Q: An aspartate on a helix of the target, an FeS cluster biogenesis domain-containing protein from a Candidatus Lokiarchaeota archaeon, faces the heavy-chain CDR3 of an antibody Fv.

The target is: MSITLTKSAKTYIQEHRIDSLLLDVDTIQEGCTAIYSPNLTVISHSSNSYLGSDTKYAEIIERKNLKLYISNRFVDTFGPRNEFHLDLKGFFDKILTLTNIETKTKNICKV

The starting Fv is: VH: QVQLVQSGGGVVQPGRSLKLSCLASGYSIEDSVFNWVKQRPGRGLEWIGRIIPLFGKTHYNQDFKDRFTISRDKSKNTLYLQMNSLRPEDTAVYYCARLEDGSLDDWGQGTLVTVSS VL: DIQMTQSPSTLSASVGDRVTITCKASENNDDYLSWYQQKPGKAPKLLIYGASSLQTGVPSRFSGSGSGTDFTLTISSLQPDDFATYYCGQQWQGSGTFGQGTKVEVK

Computed backbone of the complex, before any changes:
């Protein structure tokens, strides 16, 4: 199990004192196409009620004070993974992005 | 070609144990999530639980948690259902199935377990 | 856990009929709802995933619709091969449930 951070992602995490990330799935429907994307959300332990029962997560990975909470929905959609590459993307609005797992598209009107 | 081939069923007396097997071929079980499903004769489908073989993480229907254990052997590419303290109401066909995109898209052929005195 | 209530329990129909089966979930499941067909002595077969997506190899007369908690399986023109038992099911947030099933039988 590994988390690989680019230099920019590592710097961002340190500057914002990020200690926990949730890996989940974002779903966007455009006409007959459903787009499923990995979604990283910052979680703070001091305000985080999401850290309930262990049954809510597929796995929790910890590396050097960073916890990655892997949702069951992520595993159900993309399959289980043991390697995660994080980068900081965006020009004006910077976001932590998983770079080694591609989006999925489904044709939901397929006939 | 992806297949789930089941084995290990039979007729047993109440109170005994039985271990069912589910062999995957055509891919590694570490790439997917697997579920076990019970179907009593003439009855509907009942979810037993699941395993994420890469992590070894299991999740159970509370009705089965005390007596049933899901496991895997990664080197044999095989899933298991250990059933303990068997009762007559455990008489059923047991399926293993692969979870993909939130659905059970590949099912084993089923294994009949008969518990009778 | 999410409860799945499926209706009707039994449905009598003729070849050519439009068949509609409903499934209600006790909670929103983010449309992780599937439909399965099962014939006697056989394993279930996936028809519809993600509430409305047709599985590869499934005839286009099958369709799924709905969102939130209310879901529908429709067979637009029933064929002889479609007499079977149908289940809705969901595996979501590490748990799973099935509806109690709908038997579609010859009228």

What surrounds that aspartate?

A: It is D76, with N72, R73, V75 and T77 nearby. VH CDR2 covers A58 and the P80 loop, while VH D101 pairs with K104 and K106. Numbering is sequential along each chain, and residues without VH or VL are the target's. All structures and outcomes here are computed, not measured, and may be mistaken.

Q: Do VH D31L, V33I and F55L give better affinity than the starting design?

A: No, predicted affinity is far poorer, and no reliable pose emerges. VH D31 and V33 only graze the target, whereas VH F55 lies against M1, A58, E59 and P80. Losing that broad ring is a plausible cause, though it is not isolated.

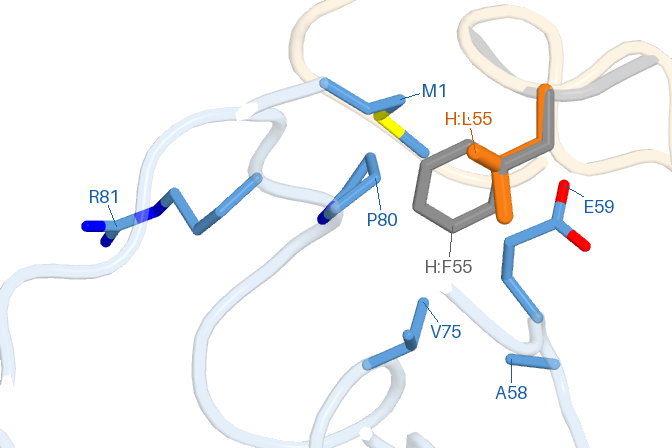
VH F55L near M1, A58, E59 and P80, overlaid on the earlier pose, with the old side chain gray, the new one orange and target residues blue. Each close-up shows one of several predicted models, with close polar atoms joined by dashes; only those that persist from model to model count as bonds in the text.

Q: After VH L54I and L99A, does the binder attach better?

A: No, it is predicted to attach about as before. VH I54 keeps N82 but lets go of P80 and R81, and VH A99 no longer reaches D76. A new salt bridge from VH K57 to D54 may compensate. The starting design stays.

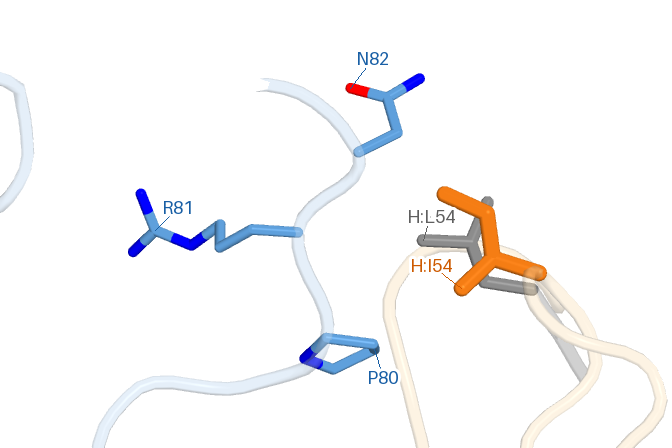
VH L54I beside P80, R81 and N82.

Q: What do VH K57I and VL Y49H do to the strength of the complex?

A: They weaken it greatly in the prediction, leaving the pose uncertain. Isoleucine cannot make the side-chain hydrogen bond from VH K57 to the D54 backbone, and histidine offers less surface than VL Y49 rests against K106. Either could matter.

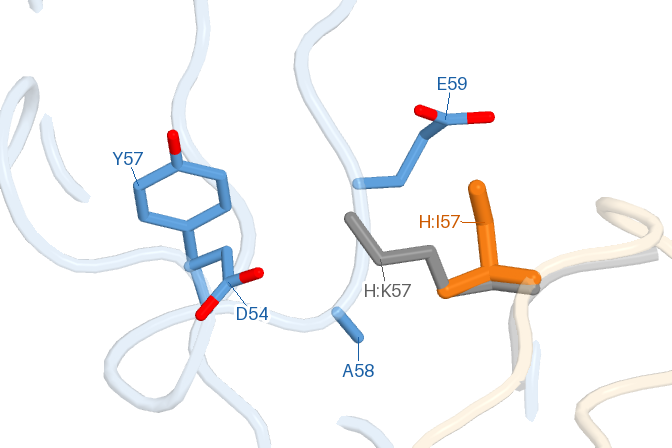
VH K57I with D54, Y57, A58 and E59.

Q: Do VH S32L and L54V improve affinity?

A: No, computed affinity is poorer. VH 32 still just brushes P80, while the shorter VH V54 holds P80 without reaching R81 or N82. VH I52 also loses V75 and VH L99 loses D76, suggesting a looser fit overall.

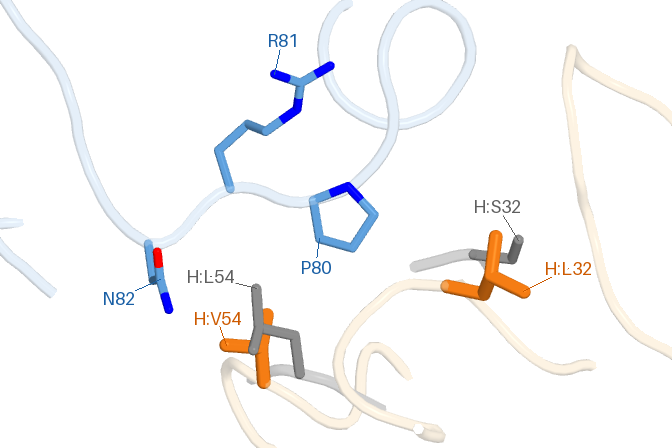
VH L54V and S32L around P80, R81 and N82.

Q: Does the binder attach better with VH D31G, S32I and L54Y?

A: No, it is expected to attach far less well, with no dependable pose. VH D31 and S32 only skim the P80 loop, where VH L54 nestles. Tyrosine might crowd that spot, or the other changes might unsettle CDR1.

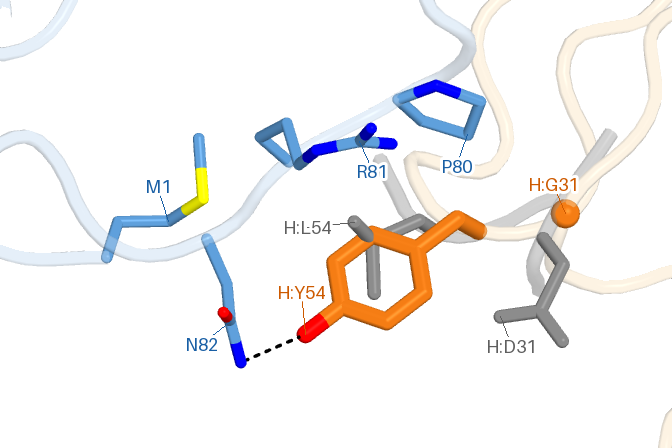
VH L54Y and D31G near M1, P80, R81 and N82.

Q: How do VH E30L, F55L and D101G affect the complex?

A: They weaken it sharply in the model, and its geometry is unresolved. VH E30 hardly meets P80, but the VH F55 ring is gone again. Glycine also forfeits the VH D101 salt bridges to K104 and K106, and may loosen the backbone that hydrogen-bonds to D76.

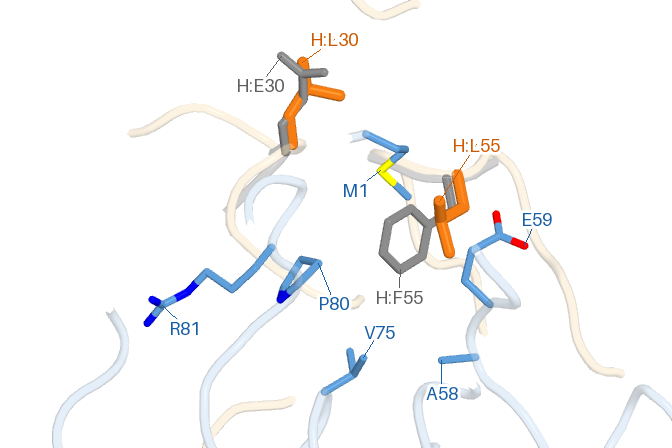
VH F55L and E30L, overlaid on the earlier pose, with M1, A58, E59 and P80.

Q: Is affinity better with VH D31Q, S32T and L54F?

A: No, predicted affinity is poorer. VH 31 and 32 remain marginal, and VH F54 keeps the leucine's contacts while adding M1. However, the backbone hydrogen bond between VH G102 and D76 disappears, which may outweigh the extra surface.

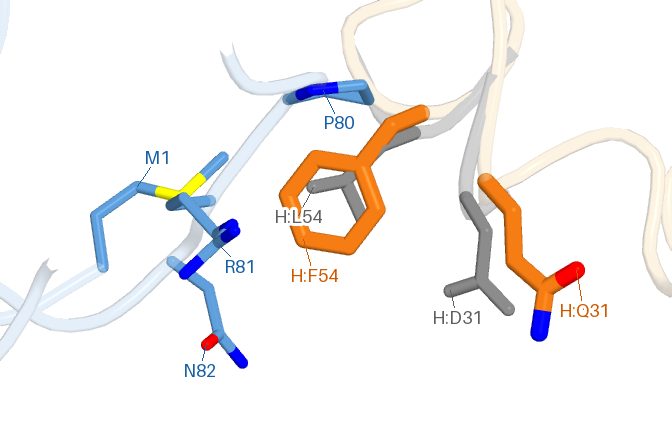
VH L54F and D31Q near M1, P80, R81 and N82.

Q: Do VL Q91R and Q93D help the binder attach?

A: Yes, it is predicted to attach better. Both glutamines only graze the target. VL R91 now forms a salt bridge with D76 as VH R50 gives up its own, and VL D93 hydrogen-bonds to N72 through backbone and side chain. Firmer polar pairing with the helix probably helps, and this becomes the best design so far.

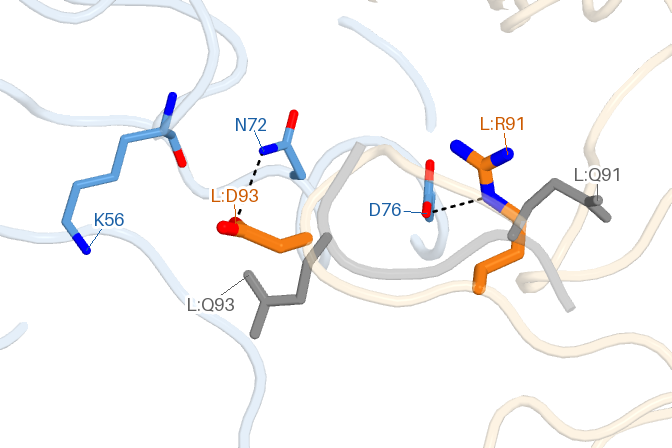
VL Q93D and Q91R with K56, N72 and D76.

Q: What do VH G56D, K57N and S103A do to that complex?

A: They strengthen it in the prediction, and all are carried forward. VH 56 and 103 make no lasting contact before or after. VH N57 trades the lysine's bond to the D54 backbone for one to the A58 backbone, and nestles against A58, as does VH F55. The short amide may seat the loop more closely, though it cannot be credited alone.

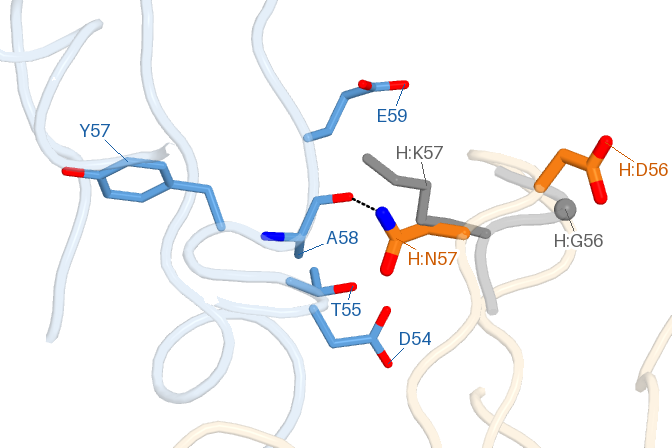
VH K57N and G56D near D54, Y57, A58 and E59.

Q: Do VH L54D and VL S52Q give better affinity than the best design so far?

A: No, modelled affinity is far poorer, without a trustworthy pose. Aspartate puts a charge where leucine covers P80, R81 and N82, and shedding its water could be costly. Glutamine may also be too long to keep the hydrogen bond from VL S52 to the N107 backbone.

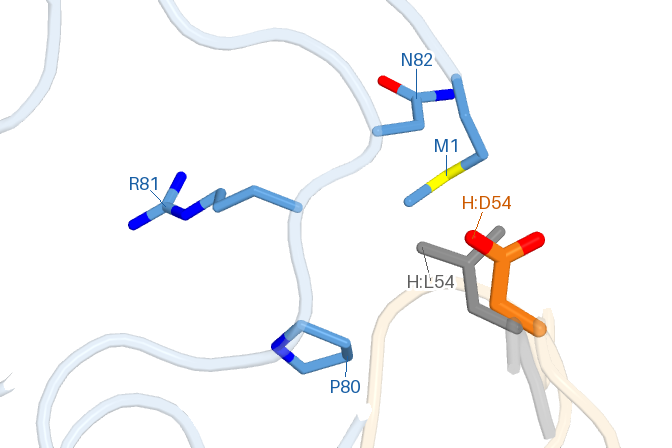
VH L54D, overlaid on the earlier pose, beside M1, P80, R81 and N82.

Q: After VH L99K and VL D93R, does the binder attach better?

A: No, it is expected to attach much less well. VH K99 adds a salt bridge to its contact with D76, but VL R93 loses the bond to N72 and merely brushes T55. The binder shifts, parting VH I52 from V75 and VH F55 from A58 and P80. More positive charge near VL R91 and VH R50 may be hard to accommodate.

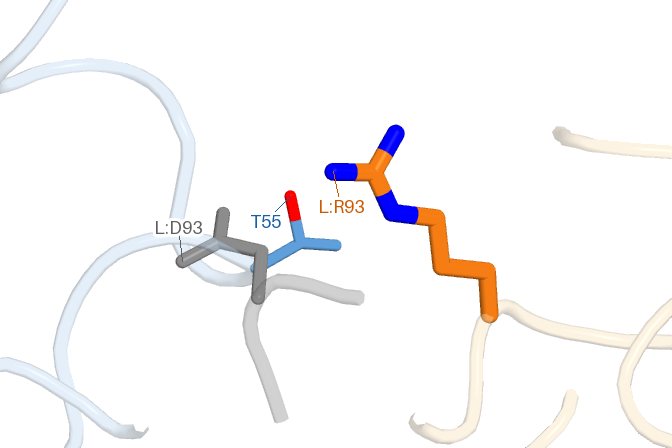
VL D93R near T55, with the old binder overlaid on the new pose.

Q: What do VH V33H, F55H and L99F do to the strength of the complex?

A: They weaken it greatly in the model, despite new hydrogen bonds. VH H33 reaches V75 and bonds to D76, which VH F99 still touches. VH H55 bonds to E59, N82 and the R81 backbone but leaves A58 and P80. The pose moves, costing VH I52 both A58 and V75, and VH R50 its bond to N72. Polar contacts seem a poor substitute for that nonpolar fit.

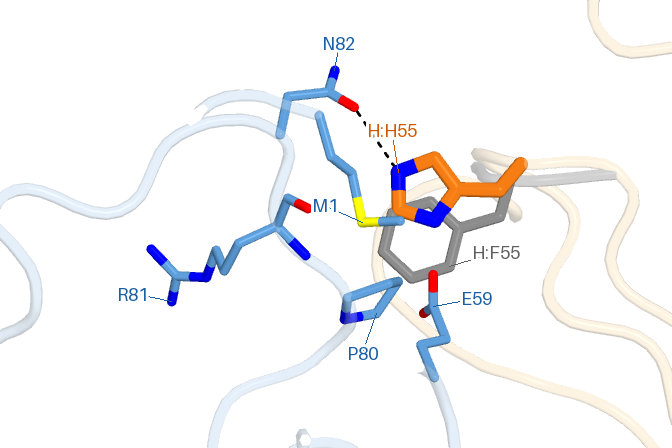
VH F55H with M1, E59, P80, R81 and N82, the old binder overlaid on the new pose.

Q: Do VH S32F and VL Y32W raise affinity?

A: No, predicted affinity is poorer. VH F32 stays at the fringe of P80. VL W32 leans on D76 and VL W92 gains R73, but the tyrosine's hydrogen bond to T77 is lost, and extra bulk apparently does not repay it.

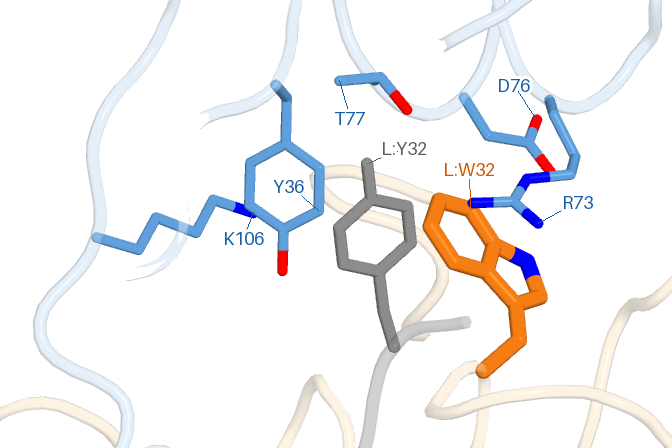
VL Y32W among Y36, R73, D76, T77 and K106.

Q: Does the binder attach better with VH R50Y and F55T?

A: No, it is predicted to attach far less well. VH Y50 drops the bond to N72, and the small VH T55 keeps M1 and bonds to E59 but abandons A58 and P80. As the binder shifts, the bonds from VH G102 to D76 and VL Y32 to T77 also break, so the damage appears to spread along the helix.

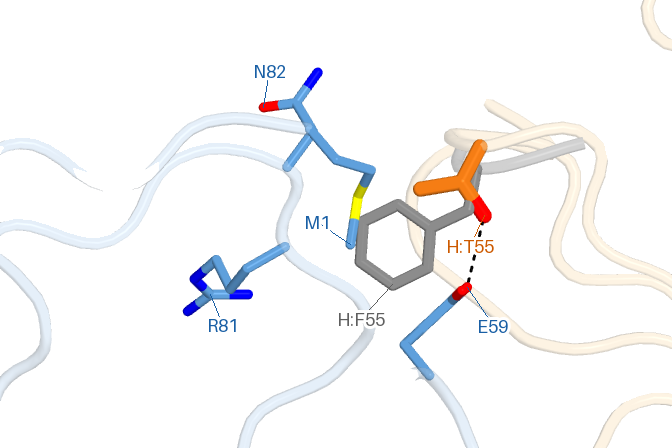
VH F55T near M1, E59, R81 and N82, with the old binder overlaid on the new pose.

Q: How do VH R50F and F55E affect the complex?

A: They weaken it severely in the prediction, and no clear pose remains. Phenylalanine cannot replace the arginine's hydrogen bond to N72. Glutamate puts a negative charge where the VH F55 ring meets M1, A58, P80 and the acidic E59, which probably repels it.

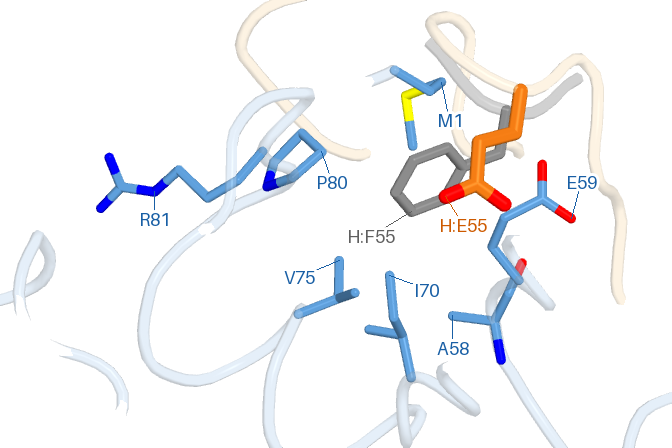
VH F55E, overlaid on the earlier pose, with M1, A58, E59 and P80.

Q: Do VH T58Y and VL Y32V give better affinity?

A: No, computed affinity is poorer, and the pose moves. VH 58 has no stable contact either way, while VL V32 loses T77 and gains nothing. As with tryptophan, the missing tyrosine hydroxyl is a likely cause.

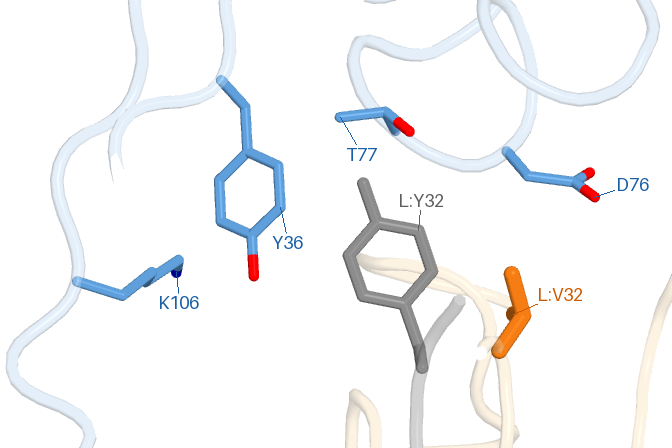
VL Y32V near Y36, D76, T77 and K106.

Q: After VH D105K and VL S53L, does the binder attach better?

A: Yes, it is predicted to attach better, and both changes stay. VL S53 only grazes N107, whereas leucine settles against K106 and I108, plausibly covering their nonpolar carbons. VH 105 has no steady contact before or after, so contacts cannot explain any part it plays.

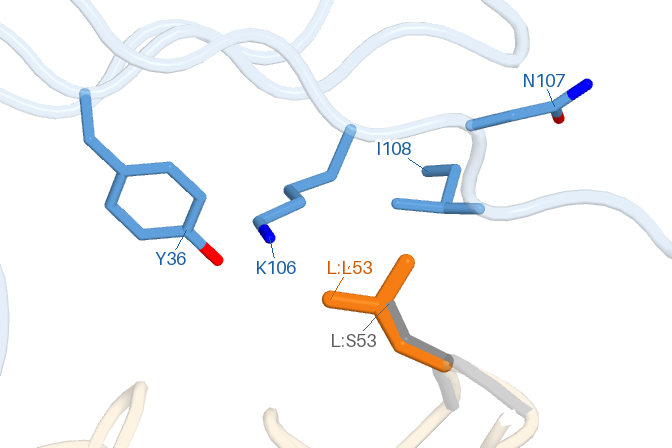
VL S53L with Y36, K106, N107 and I108, the old binder overlaid on the new pose.

Q: Which design is best overall?

A: The one combining VH G56D, K57N, S103A and D105K with VL S53L, Q91R and Q93D. It is predicted to bind far better than the start, with a confidently modelled interface.

Its sequence is: VH: QVQLVQSGGGVVQPGRSLKLSCLASGYSIEDSVFNWVKQRPGRGLEWIGRIIPLFDNTHYNQDFKDRFTISRDKSKNTLYLQMNSLRPEDTAVYYCARLEDGALKDWGQGTLVTVSS VL: DIQMTQSPSTLSASVGDRVTITCKASENNDDYLSWYQQKPGKAPKLLIYGASLLQTGVPSRFSGSGSGTDFTLTISSLQPDDFATYYCGQRWDGSGTFGQGTKVEVK

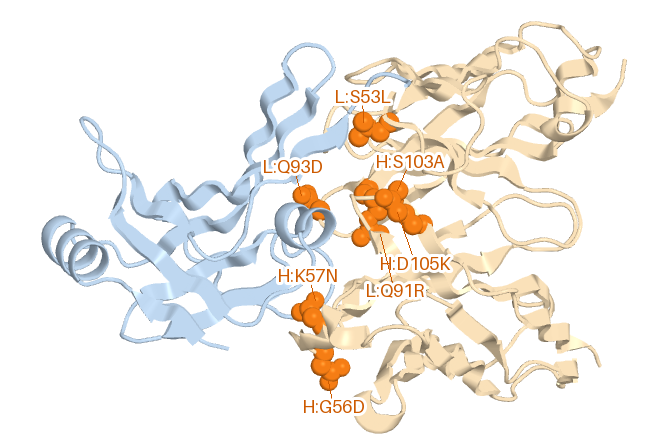
The whole final complex, with the target pale blue, the binder pale orange and side chains that differ from the start as orange spheres.

Q: What does this target want from a binder?

A: The predictions favor polar partners along the helix. D76 takes a salt bridge from VL R91 and backbone hydrogen bonds from VH D101 and G102. N72 bonds to VH R50 and the VL D93 backbone, and T77 to VL Y32, whose ring rests against R73.

They also favor nonpolar cover over M1, A58, V75 and the P80 loop, from VH I52, an aromatic F55 and a medium-sized L54, where isoleucine seems tolerable. Beside these, the short VH N57 suits the A58 backbone. The target's lysines suit an acid, VH D101, with VL L53 covering K106 and I108.

The predictions disfavor designs that replace VH F55, VH R50 or VL Y32, put a charge or an aromatic ring at VH 54, or add positive charge at VH 99 and VL 93. Changes to VH 30 through 33 show no benefit. Since every design combines changes, each single-position preference remains an inference.